# Reshaping a nanobody against a bacterial acetyltransferase

The target was ribosomal protein S18-alanine N-acetyltransferase from Lactobacillales. Its binding site spanned strands bearing acidic and hydrophobic side chains, along with neighbouring helices and loops.

Target sequence: MQIDHLDYQWAKTQDSKDLGKMATDIHASLHQAFSTDLSWSANAIDASLNNPYHHFFIMRDPANLEIVGLAHFQLIFDEVELFNIAILPDYRRQGLSYRLLEEALLYFAQNKGKLVTLEVRSRNQAARQLYEKLAFKQIASRPNYYPVDLDDAIIYQRNLLDKI

Starting nanobody: EVQLVESGGGVVQPGGSLRLSCAASGFTLRDSLMSWVRQAPGKGPEWVSSIPVRSGRTLYADSVKGRFTISRDNSKNTLYLQMNSLRPEDTALYYCAKEDRGQGPFLVYSSQGTLVTVSS

The predicted pose of the binder on its target:
């Protein structure tokens, strides 16, 4: 699997057609990953690619160059927030989320990041185990945070200066 | 059902002001990262502003910094964009967006946006 980092500096080297195609490809992968309507339009993703604070890490299958995974972050000064991570269903249970996050965390540690925060559904035990493996610690919860099923959000945090 | 409904657009002269609203339902706006995005005729979408959940720090594109203010009223579950010193290049369709967070079902929301026209 090949991991590419798409940030504002990369976006500035692209014309609007190439950015639009990338946003459409990311949108299609998110749609496949969740098999439901997306919270983001392709247009919103395009705007996010041009946001100076946003960072995308995309994973491609080198055999067909399909986007099979992605992670979306925000970096403001030294604080990182993981917004979303997704792996296509057919590519799950192969350690790809761990590898994708590990690559991203290394990048942020080398590029001003000191603290990473994320939110995850209380009931998503697989994701919580993944984050704990990556040395995230639960620091809080928010009752009934997610709409529809009213699941709690668990807040995890990792200090990038701490040794694993 | 998650919904976002924008309002407050219209026609205004250069130097004028408008306040856009985004009424949210089906989720708690206080606990969400919210953004404003605009798309001018014939151009790609442009991120305008965000209000994050935790830091309280509002963020702005360089093109609007000092002129636009994002805010929210949690009692009304409503997001605002105060736009001052408007310029012709601010003419665009404006829409709000909720950033998805965590690994769970994403809710898709359709938003038609609200049109702002700045012209003499």
């Amino acid at each position: 699997m090949q991991i590419d980092h798409l940030d504002y500096q990369w976006a500035k080297t692209q014309d609007s057609k190439d950015l639009g195609k990338m946003a459409t490809d990311i949108h299609a992968s998110l749609h496949q990953a969740f098999s439901t309507d997306l919270s983001w339009s392709a247009n919103a993703i395009d705007a996010s690619l041009n946001n100076p604070y946003h960072h995308f890490f995309i994973m491609r299958d080198p055999a067909n160059l399909e986007i099979v995974g992605l992670a979306h972050f925000q970096l403001i000064f030294d604080e990182v927030e993981l917004f979303n991570i997704a792996i296509l269903p057919d590519y799950r249970r192969q350690g790809l989320s761990y590898r994708l996050l590990e690559e991203a965390l290394l990048y942020f540690a080398q590029n001003k990041g000191k603290l990473v925060t994320l939110e995850v559904r209380s009931r998503n035990q697989a994701a919580r185990q993944l984050y704990e493996k990556l040395a995230f610690k639960q620091i809080a919860s928010r009752p009934n945070y997610y709409p529809v099923d009213l699941d709690d959000a668990i807040i995890y945090q990792r200090n990038l200066l701490d040794k694993i | 059902e998650v919904q976002l409904v924008e309002s407050g657009g219209g026609v205004v002269q250069p130097g004028g002001s408008l306040r856009l609203s985004c009424a949210a339902s089906g989720f708690t706006l206080r606990d969400s990262l919210m953004s404003w995005v605009r798309q001018a005729p014939g151009k790609g979408p442009e991120w305008v502003s965000s209000i994050p959940v935790r830091s309280g720090r509002t963020l702005y594109a360089d093109s609007v910094k000092g002129r636009f203010t994002i805010s929210r009223d949690n009692s009304k579950n409503t997001l605002y964009l105060q736009m001052n010193s408007l310029r012709p290049e601010d003419t665009a369709l404006y829409y709000c967006a909720k950033e998805d967070r965590g690994q769970g079902p994403f809710l898709v929301y359709s938003s038609q946006g609200t049109l702002v026209t700045v012209s003499s």

Nothing was tested at the bench, so all structures and binding outcomes here are computed predictions. Residues are numbered sequentially along each chain, without an antibody scheme. Each mutant was made from, and compared with, the best design so far.

## The strands around target Phe83

In the G102V variant, the binder's predicted hold on the target was weaker. Binder Gly102 had formed a backbone-to-backbone hydrogen bond with target Phe83. With valine, the complex could not be modelled reliably, leaving no new contacts to interpret.

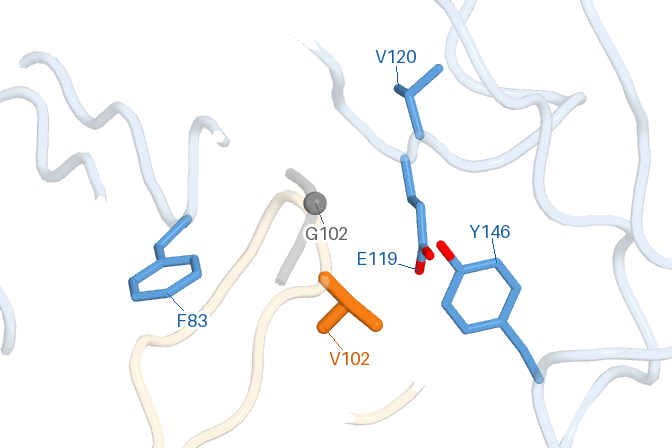
G102V near target Phe83, Glu119 and Tyr146, with the old side chain gray, the new one orange and target residues blue. In every panel, a dashed line is a polar contact in that particular model; the discussion ignores those that don't recur across predictions.

For L33Q, the prediction was a large improvement. Binder Leu33 had rested against target Phe83, whereas glutamine hydrogen-bonded to target Gln74, suggesting that an amide suited this partly polar spot. Binder Asp31 gained a salt bridge to target Arg142 and binder Pro52 met target Ile76, although binder Arg101 lost its bridge to target Glu119. L33Q was carried forward.

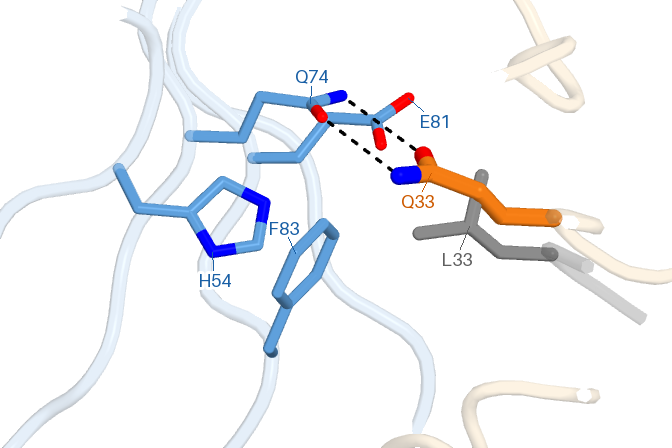
L33Q beside target His54, Gln74, Glu81 and Phe83.

Given R54T + G102I, predicted binding dropped. Binder Arg54 had touched target Thr117, while threonine found no lasting partner. Binder Ile102 kept the backbone bond to target Phe83 and added contact with target Glu119 and Tyr146. Either mutation could have caused the decline.

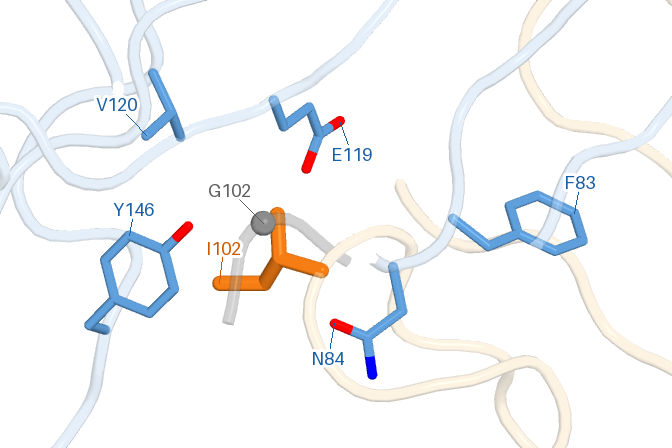
G102I among target Phe83, Asn84, Glu119 and Tyr146.

## The patches at target Trp40 and Ile76

With L59V + V108Y, the modelled hold was stronger. Binder Val59 kept leucine's contacts with target Tyr53 and Ile76. Binder Tyr108 lay against target Trp40 as valine had, but also reached target Ala44 and made a backbone hydrogen bond with target Ser39. The binder's Arg101 regained its bridge to target Glu119. The larger ring plausibly covered the Trp40 patch better, though neither mutation was tried alone. Both were kept alongside L33Q.

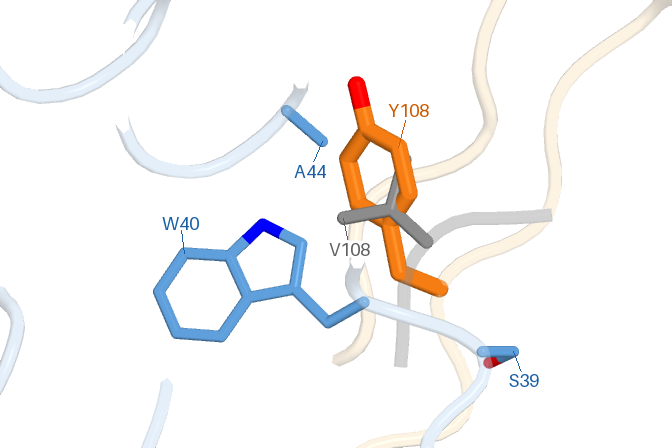
V108Y beside target Ser39, Trp40 and Ala44.

The computed result for L29I + P52L was a large setback. Binder position 29 had no stable contact before or after, and binder Leu52 touched target Ile76 as proline had. Salt bridges even appeared elsewhere, so the contacts did not explain the loss.

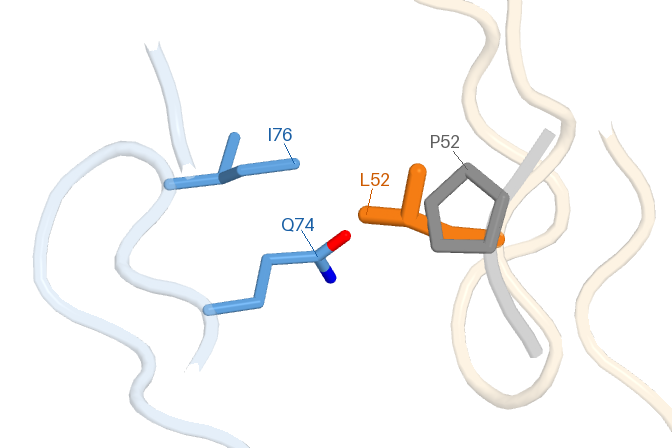
P52L next to target Gln74 and Ile76.

Expected binding with Y108E fell sharply. Binder Tyr108 had engaged target Ser39, Trp40 and Ala44, but glutamate only grazed Ser39. Binder Val2 and Phe106 also lost contact with target Pro147 and Phe34, respectively. A charged carboxylate was probably a poor replacement for a ring on this largely nonpolar patch.

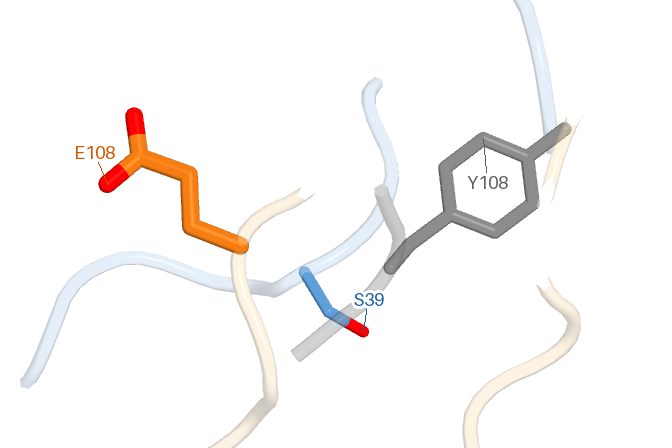
Y108E near target Ser39, with the old binder laid onto the new pose.

## CDR2 and the facing strands

In the L29I + V53P variant, the predicted hold was much weaker. Binder position 29 again lacked a steady partner, and Pro53 gave up valine's faint touch on target Arg142. Larger changes came elsewhere: binder Pro52 left target Ile76, and binder Asp100 lost its backbone bond with target Asn84. This suggested an indirect effect through loop shape.

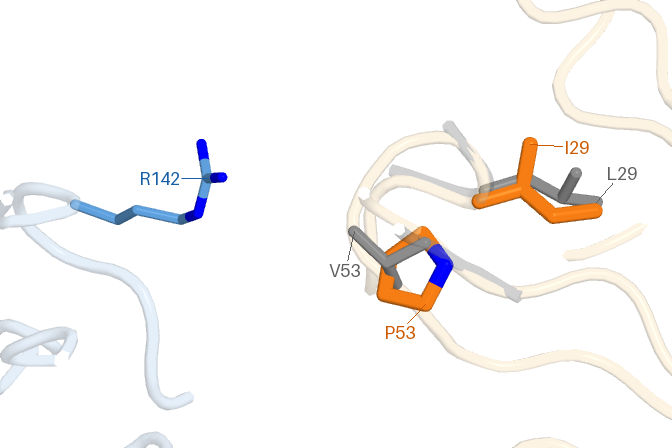
V53P and L29I, shown with target Arg142.

P52L alone was a predicted setback. Leucine preserved the contact with target Ile76, but binder Asp31 and Asp100 lost backbone bonds with target Tyr145 and Asn84, respectively. Proline's rigid ring may have helped position the binder's loops. The decline was milder than with L29I + P52L, hinting that L29I had added a cost.

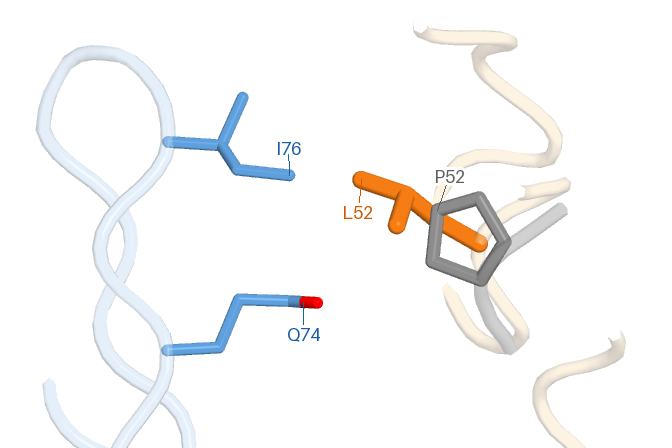
P52L with target Gln74 and Ile76.

Given R54Q + P105V, modelled binding dropped steeply. In the best design so far, binder Arg54 touched target Thr117 and formed a salt bridge with target Glu119, despite the nearby positive charge of target Arg142. Glutamine kept neither contact. Binder position 105 went from brushing target Phe34 to leaning on target Trp40, and the whole binder shifted, so the loss could not be assigned to one mutation.

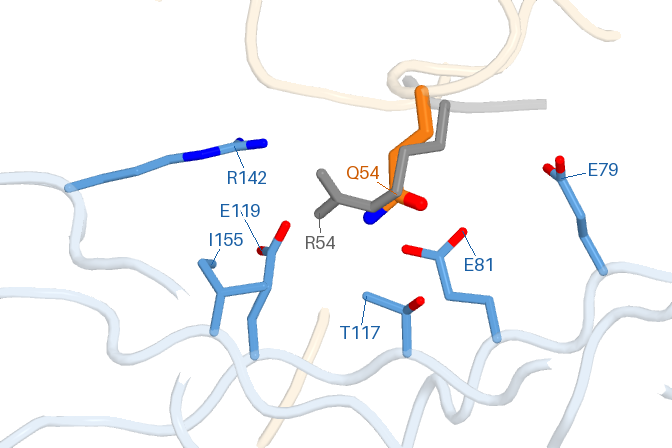
R54Q near target Glu81, Thr117, Glu119 and Arg142.

The R101F + L107T mutant had a weaker computed hold. Binder Arg101 had paired with target Glu81 and Glu119 while lying against target Phe83. Phenylalanine touched the same residues but had no charge to offer the acids. Binder position 107 made only glancing contact either way, so the missing salt bridges were the likelier, though unproven, cause.

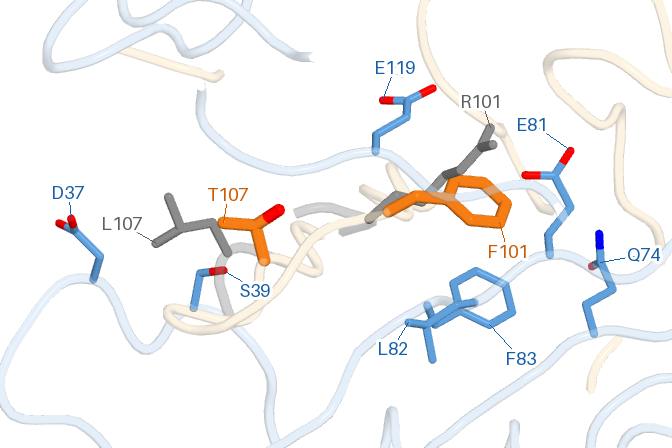
R101F and L107T with target Ser39, Glu81, Phe83 and Glu119.

For V53P alone, the prediction was a major setback. Beyond the loss of valine's light contact with target Arg142, binder Pro52 and Arg54 came away from target Ile76 and Thr117, and binder Tyr108 lost its backbone bond with target Ser39. Consecutive prolines may have distorted CDR2, and the penalty did not require L29I.

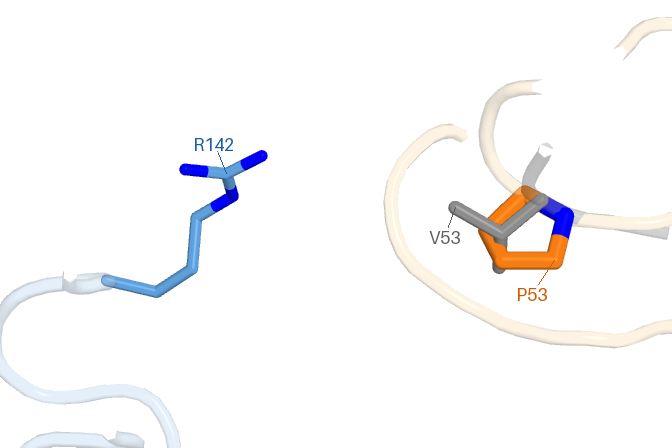
V53P near target Arg142.

## The binder loop facing target Asn84

Predicted binding with D100E + P105R fell a long way. Binder Asp100 had made a backbone hydrogen bond with target Asn84, whereas glutamate merely skimmed target Tyr146. Binder Arg105, replacing a proline that grazed target Phe34, took up a backbone bond with Asn84. Meanwhile, binder Gln103 and Tyr108 lost their bonds with target Tyr131 and Ser39, suggesting a costly rearrangement of the loop.

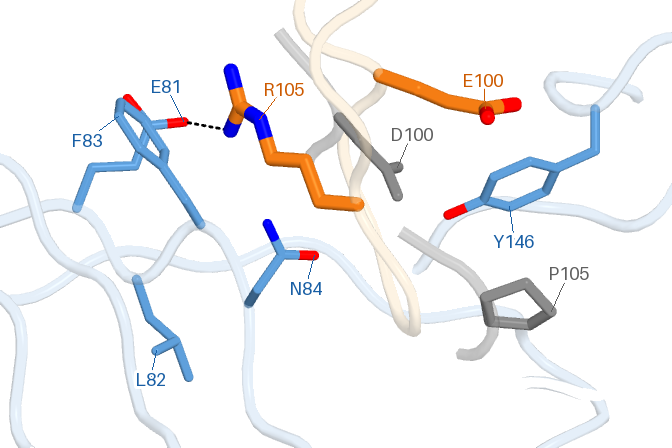
D100E and P105R near target Phe83, Asn84 and Tyr146, with the old binder laid onto the new pose.

In the G102L variant, the expected hold was far weaker. In the best design so far, binder Gly102 lightly touched target Phe83, Asn84, Glu119, Arg121 and Tyr146. Leucine pressed against target Tyr145 and Tyr146, but binder Gln33 lost contact with Phe83 and binder Asp100 lost its bond with Asn84. Together with the valine and isoleucine mutants, this suggested a need for glycine's small size or flexibility.

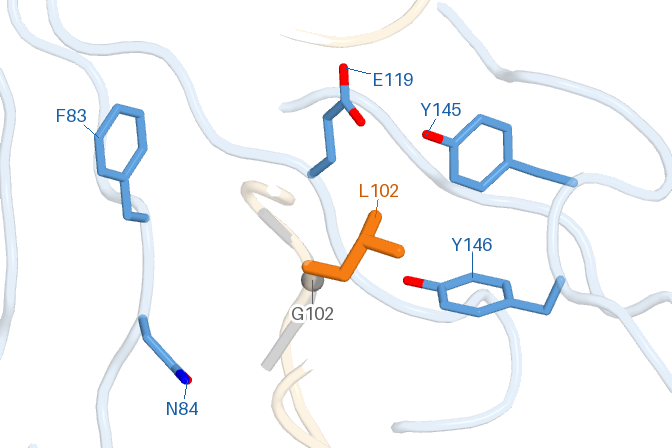
G102L among target Phe83, Asn84, Tyr145 and Tyr146.

## The acidic pair and the surrounding patches

R54E + R101K amounted to a large computed setback. Reversing the charge at binder position 54 removed its contact with target Thr117 and its salt bridge to target Glu119, leaving a faint touch on target Arg142. Binder Lys101 kept arginine's bridge to target Glu81 but not the one to Glu119. Leaving that acid without either partner probably contributed.

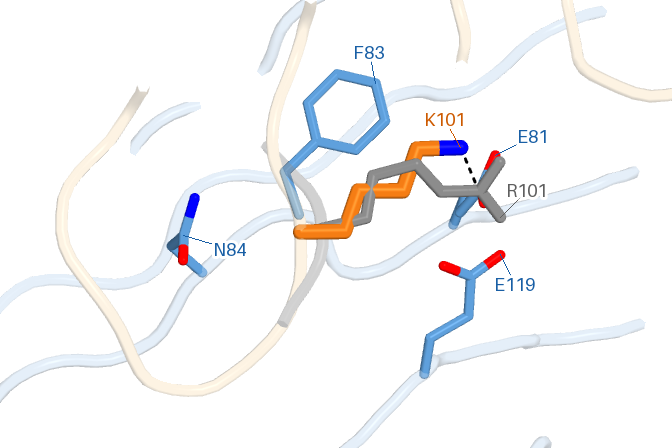
R101K beside target Glu81, Phe83, Asn84 and Glu119.

Given P52Q + V59E, predicted binding dropped sharply. Binder Gln52 traded proline's contact with target Ile76 for a hydrogen bond to target Gln74. Binder Glu59 stayed against target Tyr53 and Ile76, placing a charge where valine had been nonpolar. Shielding that charge from water, losing proline's rigidity, or both could have been responsible.

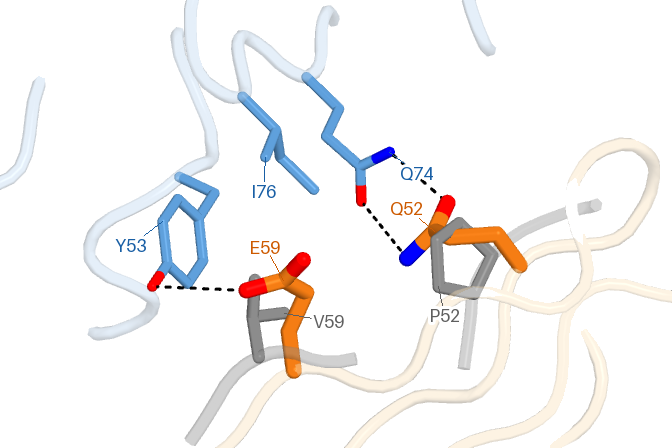
P52Q and V59E with target Tyr53, Gln74 and Ile76.

With R101K + Y108L, the modelled hold was weaker. Binder Lys101 gained a backbone bond with target Tyr146 and paired with target Glu81, but again lost the salt bridge to target Glu119. Binder Leu108 still met target Trp40, without tyrosine's links to target Ser39 and Ala44. Each replacement seemed to do only part of the original job, though their costs could not be separated.

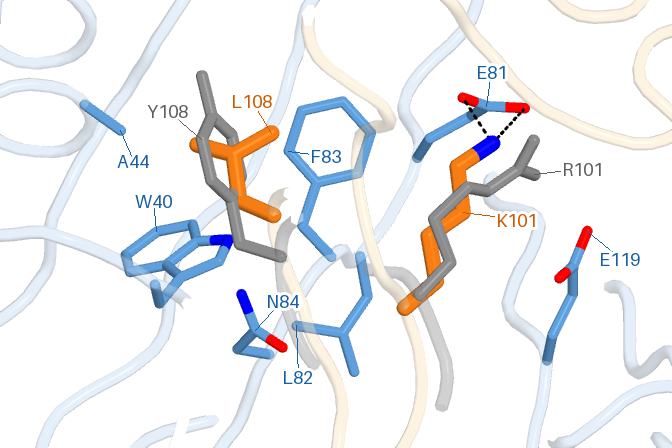
R101K and Y108L with target Trp40, Ala44, Glu81 and Glu119.

## The whole interface

The best design overall carried L33Q + L59V + V108Y. It was predicted to bind far better than the starting nanobody, and its interface was modelled with confidence.

Final sequence: EVQLVESGGGVVQPGGSLRLSCAASGFTLRDSQMSWVRQAPGKGPEWVSSIPVRSGRTVYADSVKGRFTISRDNSKNTLYLQMNSLRPEDTALYYCAKEDRGQGPFLYYSSQGTLVTVSS

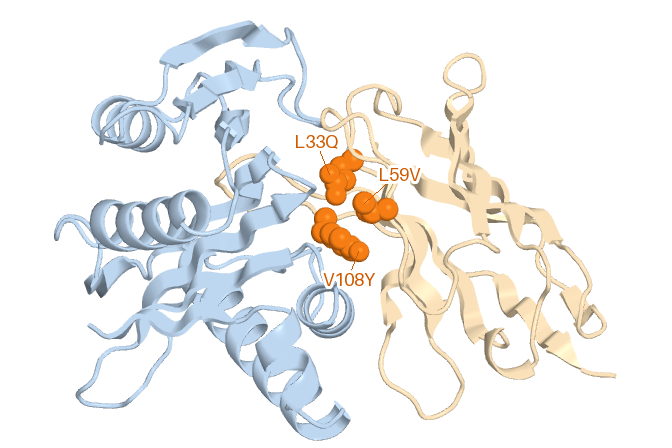
The final complex, with the target pale blue, the binder pale orange and side chains that differ from the start as orange spheres.

Against this target, the predictions favored glutamine at binder position 33, hydrogen-bonding to target Gln74 while touching Phe83. They also favored arginines at binder positions 54 and 101, facing the acidic patch of target Glu81 and Glu119. On the more hydrophobic surfaces, the preferred combination was binder Tyr108 over target Trp40 and Ala44, with nonpolar binder Val59 against target Tyr53 and Ile76. Binder Gln103 and Phe106 also made extensive contacts, but were never varied.

The predictions further favored keeping binder Pro52, Val53 and Gly102, probably for loop shape. They argued against bulk at binder position 102, proline at 53, acids at 108 and possibly 59, and removing the arginines that face the target's glutamates. A new local contact was seldom enough when established ones were lost elsewhere.